Q: The target is the HTH cro/C1-type domain-containing protein from Bartonella.

Target sequence: MAKSEKKPKTELAKRLCEVRLALGFTQRKQFADHLTVPESTMYNYETGLREPPSSMLVIYKNICGIDVNWLLTGEGEMFSDMAKAKAAGFKAPIIPTGLMKKLGRIAYTTYRDANIKLPPENIAELAAELYGKLQELVQNINDTEEVELTLPLLKLHLKRQIEAESAHLETTQDTA

Starting minibinder sequence: NYKGKDGFDDSKLSDDELFDLIFDFFEEVLRLAEETGYPYYNSKSFERFFKMNVSDFFSRFARSQQ

Predicted starting complex, target first:
Amino acid sequence: MAKSEKKPKTELAKRLCEVRLALGFTQRKQFADHLTVPESTMYNYETGLREPPSSMLVIYKNICGIDVNWLLTGEGEMFSDMAKAKAAGFKAPIIPTGLMKKLGRIAYTTYRDANIKLPPENIAELAAELYGKLQELVQNINDTEEVELTLPLLKLHLKRQIEAESAHLETTQDTA
Amino acid sequence: NYKGKDGFDDSKLSDDELFDLIFDFFEEVLRLAEETGYPYYNSKSFERFFKMNVSDFFSRFARSQQ
């Protein structure tokens, strides 16, 4: 029986949802049918009401090319076999150049305003980290309005991170 | 980290020049990711992919300044 969407209770359940969405299956029933698994069973796994057995993890590996280590721990890459992933529906997303420019400007200006000069490599790395954090904060990275409203929050988080790092350095200098 | 001093001297760049360099890096890495199909949307692998390419990019830029 189909239920209203519930947030996943566990990190494993969250990653199972991430797999389905990355493969382009916005509806759980479509993915369940693709794997030849009852929808109610998939619902239990993706909400965290039940832990999937190892045989289910093998299905994710063999049908979708999923890395079981990533699936269980979150470490590493989602896909271990890109040919299987693409056959299952994975398509690499397009990242807008304009968004990366905005993230680079946030990284650069926030450190400059704190009177901390970083090498350009570190600024570029920070912009990439900011993109990752942005993906965690928004529901849809392609929703321009949601992204634009989130950028000031992202800048504030970075500023607070810089302030914490500066306070730690001063404390270390005082104890030396 | 200040490993950018592998022949690269960012103390002589204006803010605008530094920003343009950072943009050139992003454009190159995004083009490379599209060409290879790298799945950078769905894990820390996006951040890792950028970090893997940053040192090579800035080392090439530093050599071109000489």

A: All structures and binding effects here are computed, and none is measured.

Q: The first round changes binder Phe19 to Tyr in helix 1 and Phe46 to Trp in helix 2. What happens?

A: Phe19 starts against target Arg105, and Phe46 against Ile95, Met100, Ala128 and Tyr131. Predicted binding is about the same, so the starting sequence remains the working design. Tyr19 adds target Tyr108, while Trp46 gains Pro93 but leaves Met100 and Ala128. These gains and losses may cancel.

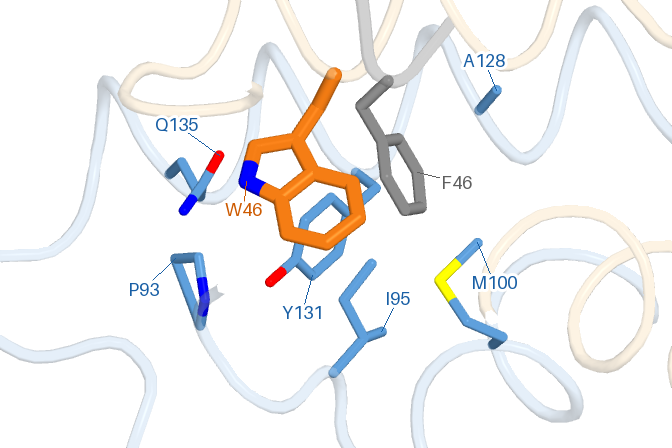
Phe46 to Trp near target Ile95, Met100 and Tyr131, with the old side chain gray, the new one orange and target residues blue. The close-ups each come from a single predicted structure, whose polar contacts are dashed; a bond that most other predictions lack is treated as absent in the text.

Q: What about binder Leu18 to Glu with Ser43 to Met?

A: Leu18 rests on target Tyr108 and Pro120, while Ser43 has no consistent partner. The pair is disfavored by the calculation and dropped. The variant cannot be placed reliably on the target, so its contacts are unknown. Burying a charge at position 18 could be costly, but Met43 may also contribute.

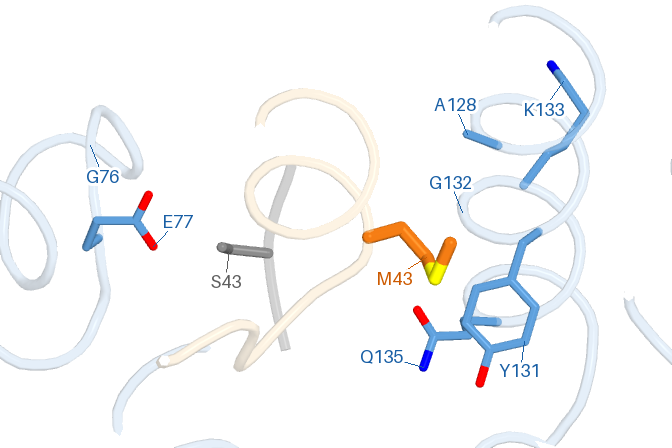
Ser43 to Met, overlaid on the earlier design's pose, near target Tyr131, Gly132 and Gln135.

Q: And two changes in binder loops, Asp10 to Phe and Tyr40 to Leu?

A: Asp10 touches target Pro120, and Tyr40 meets Ile95 while hydrogen bonding to the Pro93 backbone. This variant is a better predicted binder and becomes the working design. Phe10 lies against target Pro120 and Leu40 against Pro93, and binder Asp20 and Glu34 gain salt bridges to target Lys101 and Lys86. Nonpolar side chains plausibly suit the proline rings, though neither change can be credited alone.

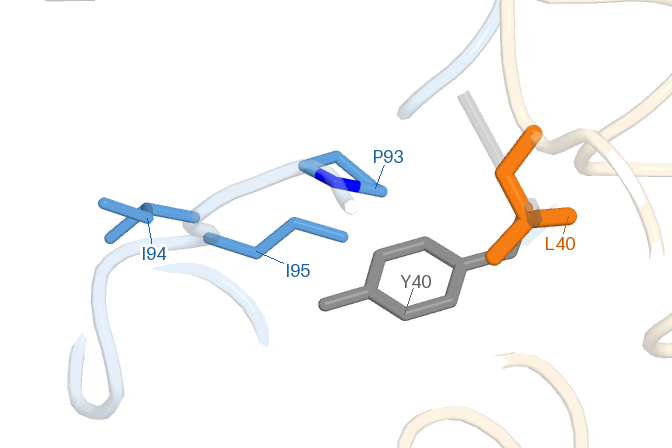
Tyr40 to Leu beside target Pro93, Ile94 and Ile95.

Q: How does Phe23 to Glu, in the binder's first helix, fare?

A: In the working design, Phe23 contacts target Thr97. The change is predicted to boost binding greatly and is carried forward. Glu23 hydrogen bonds to the backbone of target Gly98, Met100 and Lys101. These lie near the start of a helix, where free backbone NH groups probably welcome a carboxylate. A phenyl ring cannot make such bonds.

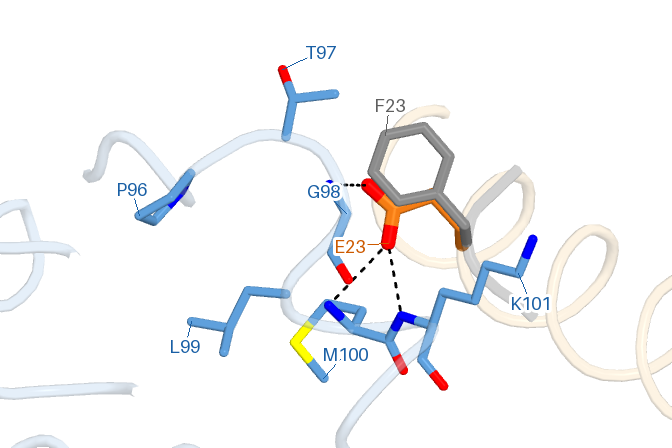
Phe23 to Glu with target Thr97, Gly98, Met100 and Lys101.

Q: What does binder Ser43 to Thr do?

A: Ser43, in helix 2, now sits against target Gly132. The variant scores about level with the working design, which keeps serine. Thr43 touches the same glycine, so its extra methyl group seems to add little.

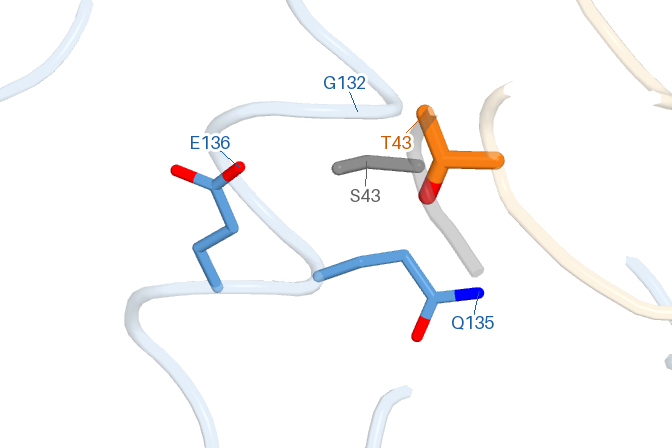
Ser43 to Thr near target Gly132, Gln135 and Glu136.

Q: And Phe58 to Ile, farther along that binder helix?

A: Phe58 covers target Pro120, Glu121 and Ala124. The isoleucine variant is expected to be a weaker binder and is set aside. Ile58 retains only Glu121, suggesting that a shorter, branched side chain cannot span the patch. A new hydrogen bond from binder Tyr2 to target Glu121 apparently fails to compensate.

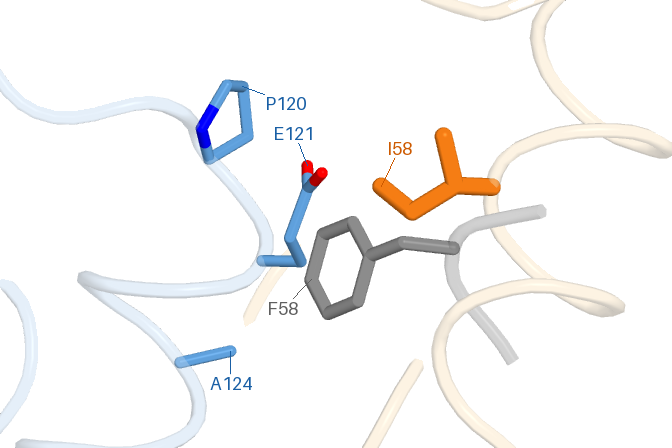
Phe58 to Ile beside target Pro120, Glu121 and Ala124.

Q: Suppose binder Ser43 to Ala comes with Glu47 to Gln?

A: Ser43 contacts target Gly132, and Glu47 lies against target Glu129, placing two negative charges close together. The calculation has no real preference, and neither change is kept. Ala43 still meets Gly132, while Gln47 touches Ala128 and Glu129 without the charge conflict. That repulsion may therefore cost little.

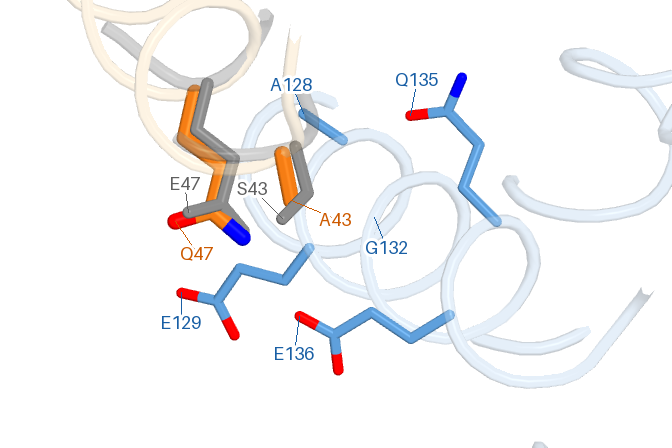
Glu47 to Gln and Ser43 to Ala near target Ala128, Glu129 and Gly132.

Q: What comes of binder Phe19 to His with Glu47 to Arg?

A: Phe19 lies across target Lys101, Gly104, Arg105 and Tyr108, and Glu47 adjoins Glu129. The result is a poorer predicted binder, so the working design stands. His19 hydrogen bonds to target Arg105 but leaves Gly104 and Tyr108, and Arg47 touches Glu129 without a salt bridge. Binder Glu23 also loses its bonds to the Met100 and Lys101 backbone. Those losses could explain the decline, but the two changes cannot be separated.

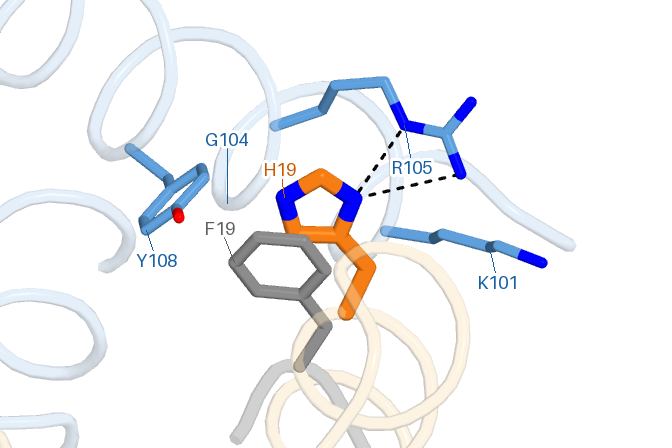
Phe19 to His among target Lys101, Gly104, Arg105 and Tyr108.

Q: How about binder Phe58 to Tyr?

A: The phenylalanine rests on target Pro120, Glu121 and Ala124. Tyrosine scores far below it and is rejected. Tyr58 contacts only Glu121. Perhaps the added hydroxyl lacks room or a polar partner and displaces the ring, so being aromatic is not enough here.

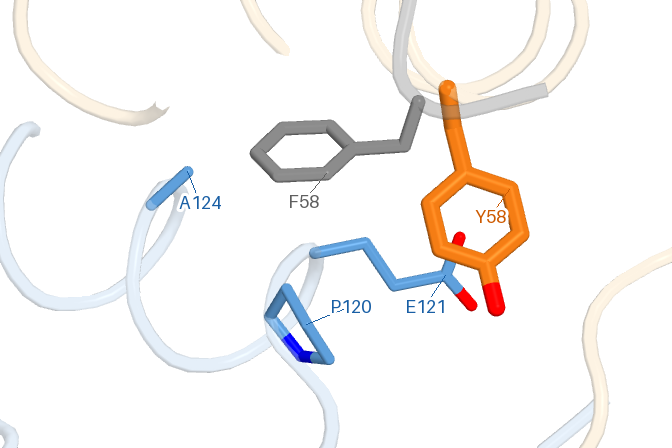
Phe58 to Tyr with target Pro120, Glu121 and Ala124.

Q: This round takes Gly37 to Ala in a binder loop. What is predicted?

A: Gly37 only grazes target Phe79 and Met82. Computed binding is essentially unchanged, and glycine stays. Ala37 settles against Met82, but the contact is probably too small to matter.

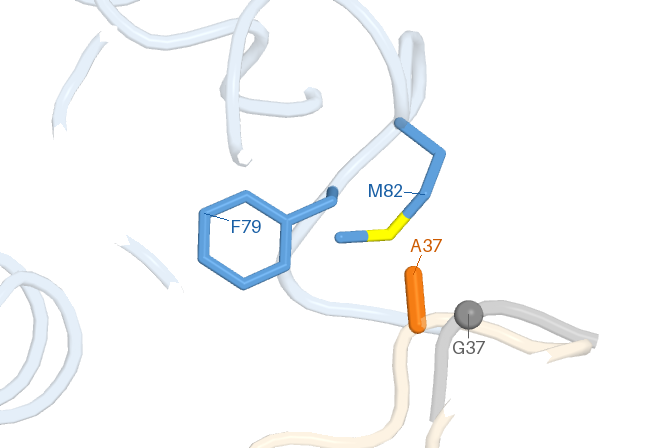
Gly37 to Ala near target Phe79 and Met82.

Q: What happens with binder Phe58 to Gln?

A: The ring being replaced spans target Pro120, Glu121 and Ala124. Glutamine is predicted to diminish binding sharply, so Phe58 is retained. Gln58 hydrogen bonds to Glu121 but leaves the other two, and binder Phe25, Phe26 and Phe46 lose contacts with target alanines. Like isoleucine and tyrosine, it gives up Pro120 and Ala124, which suggests that a close nonpolar fit matters more than a polar bond.

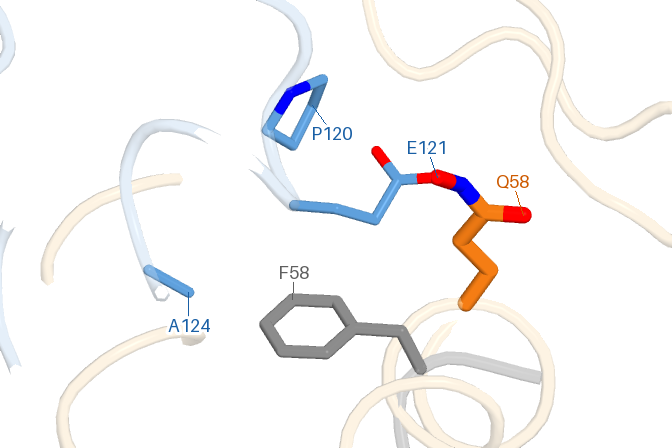
Phe58 to Gln alongside target Pro120, Glu121 and Ala124.

Q: And Leu30 to Glu in the binder's first helix?

A: Leu30 leans on Ile95 in a target loop. The variant scores below the working design and is discarded. Glu30 shifts to target Ile94 and hydrogen bonds to the Ile95 backbone. That bond likely cannot repay the lost hydrophobic contact and the cost of stripping water from a charge.

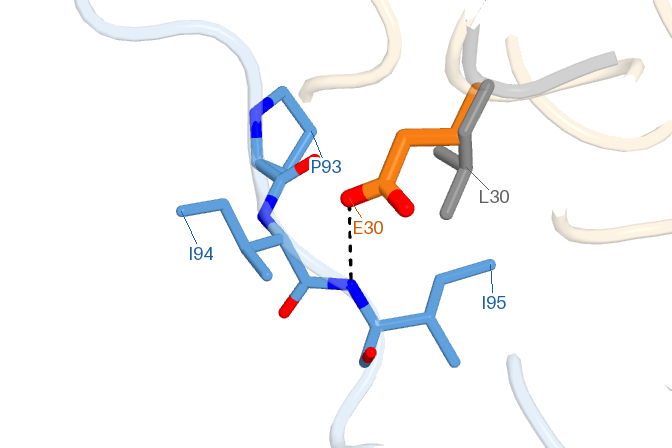
Leu30 to Glu beside target Pro93, Ile94 and Ile95.

Q: What about Tyr2 to Phe, near the binder's N terminus?

A: Tyr2 touches target Pro119. The change is neither favored nor disfavored by the calculation, so tyrosine remains. Phe2 keeps Pro119 and adds Lys117, and the hydroxyl appears dispensable.

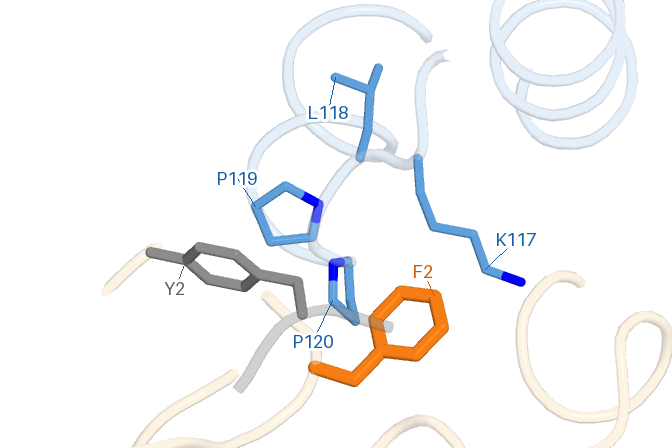
Tyr2 to Phe near target Lys117 and Pro119.

Q: How do binder Ser43 to Ala and Phe50 to Val do together?

A: Both are in helix 2, where Ser43 meets target Gly132 and Phe50 just brushes Ala128. The variant is expected to be a stronger binder, and both changes enter the working design. Val50 fits against target Glu125 and Ala128, while Ala43 only skims Gly132 and Gln135. Binder Ile22 gains target Ala124, and binder Glu23 and Glu27 reach Thr97, though a few other contacts lapse. Smaller side chains may let the helices seat better. Ala43 made no evident difference alongside Gln47, which hints at valine, but no round isolates it.

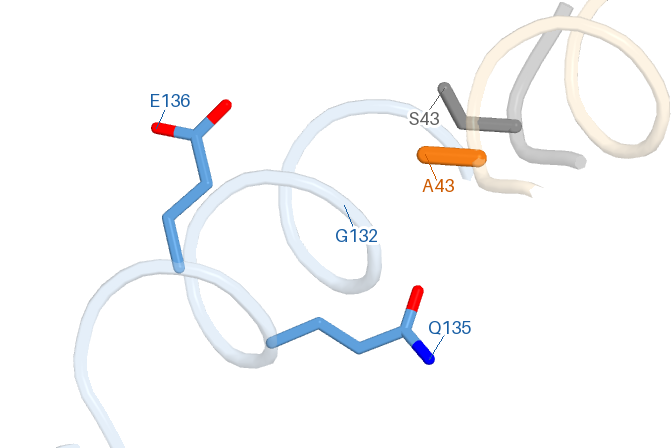
Ser43 to Ala with target Gly132, Gln135 and Glu136.

Q: What follows from binder Phe19 to Tyr with Ile22 to Tyr?

A: Phe19 contacts target Lys101, Arg105 and Tyr108, and Ile22 contacts Ile123 and Ala124. Predicted binding holds steady, and the pair is not adopted. Tyr19 keeps the same partners. Tyr22 trades Ala124 for Gly104 and Pro120, while binder Leu18 loses Pro120, so the larger ring seems merely to redistribute the packing.

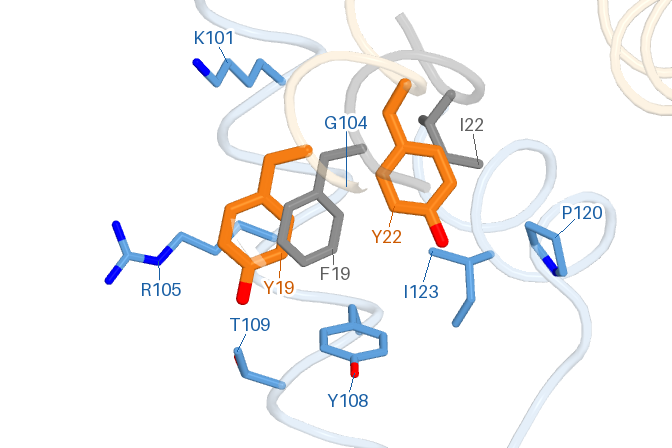
Phe19 to Tyr and Ile22 to Tyr among target Arg105, Tyr108, Pro120 and Ile123.

Q: And binder Asp15 to Trp?

A: Asp15, in helix 1, forms a hydrogen bond with target Tyr108 and a salt bridge with Arg112. The two versions are comparable predicted binders, so aspartate stays. Trp15 lies against target Tyr108 and Thr109, and this packing may make up for the lost polar bonds.

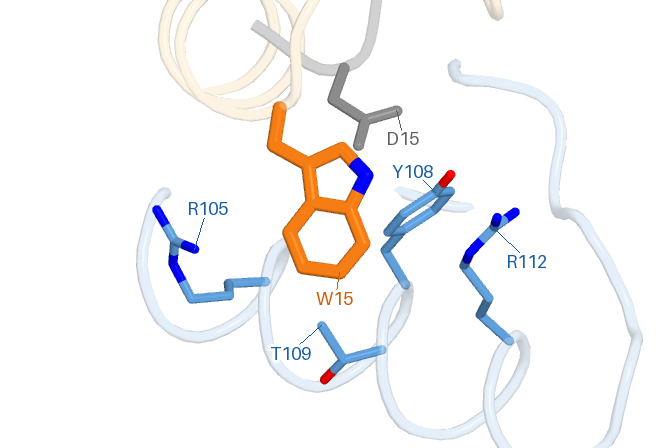
Asp15 to Trp near target Tyr108, Thr109 and Arg112.

Q: What does Pro39 to Leu do in the binder's connecting loop?

A: Pro39 rests on target Phe79. Leucine scores about the same and is not taken up. Leu39 reaches Met82 and Phe90 as well as Phe79, and the contacts do not explain why this brings no gain.

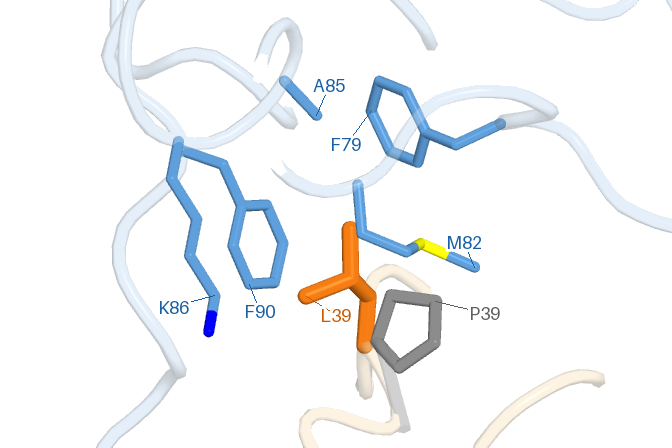
Pro39 to Leu, with the old binder overlaid on the new pose, near target Phe79, Met82 and Phe90.

Q: Which design comes out best overall?

A: It combines Asp10 to Phe, Phe23 to Glu, Tyr40 to Leu, Ser43 to Ala and Phe50 to Val. It is a far better predicted binder than the start, and its interface is modelled with confidence.

Its sequence: NYKGKDGFDFSKLSDDELFDLIEDFFEEVLRLAEETGYPLYNAKSFERFVKMNVSDFFSRFARSQQ

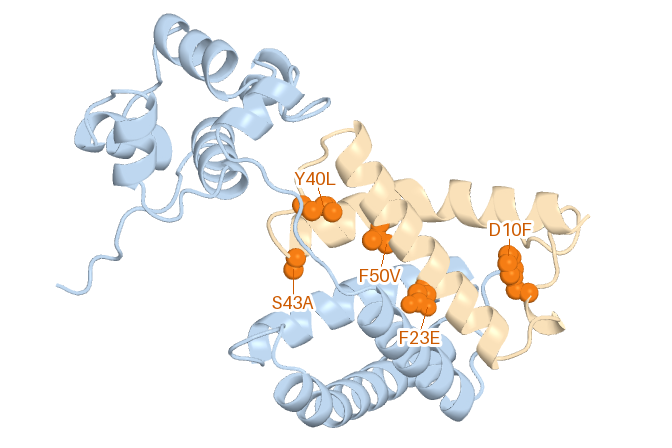
The whole final complex, with the target pale blue, the binder pale orange and side chains that differ from the start as orange spheres.

Q: So what does this target want from a binder?

A: The predictions favor a closely fitted nonpolar face. Binder Phe10, Leu18 and Phe58 gather around target Pro120. Binder Ile22, Phe25, Phe26, Phe46 and Val50 line the target helix from Ile123 to Tyr131, while Leu30 covers target Ile95 and Phe19 lies along target Lys101, Arg105 and Tyr108. Bulk alone is not rewarded, and the smaller Ala43 and Val50 are favored as a pair.

The clearest single gain comes from glutamate at binder position 23, facing the start of a target helix. Its backbone hydrogen bonds are not evident in the final model, however, where it rests against target Thr97 and Lys101.

The predictions argue against replacing binder Phe58 with isoleucine and especially with tyrosine or glutamine, and against glutamate at position 30. Glu18 with Met43 and His19 with Arg47 are disfavored as pairs. Binder positions 2, 15, 37 and 39 tolerate the replacements tried, so the predictions leave room to vary them while preserving Glu23, Phe58 and the nonpolar core.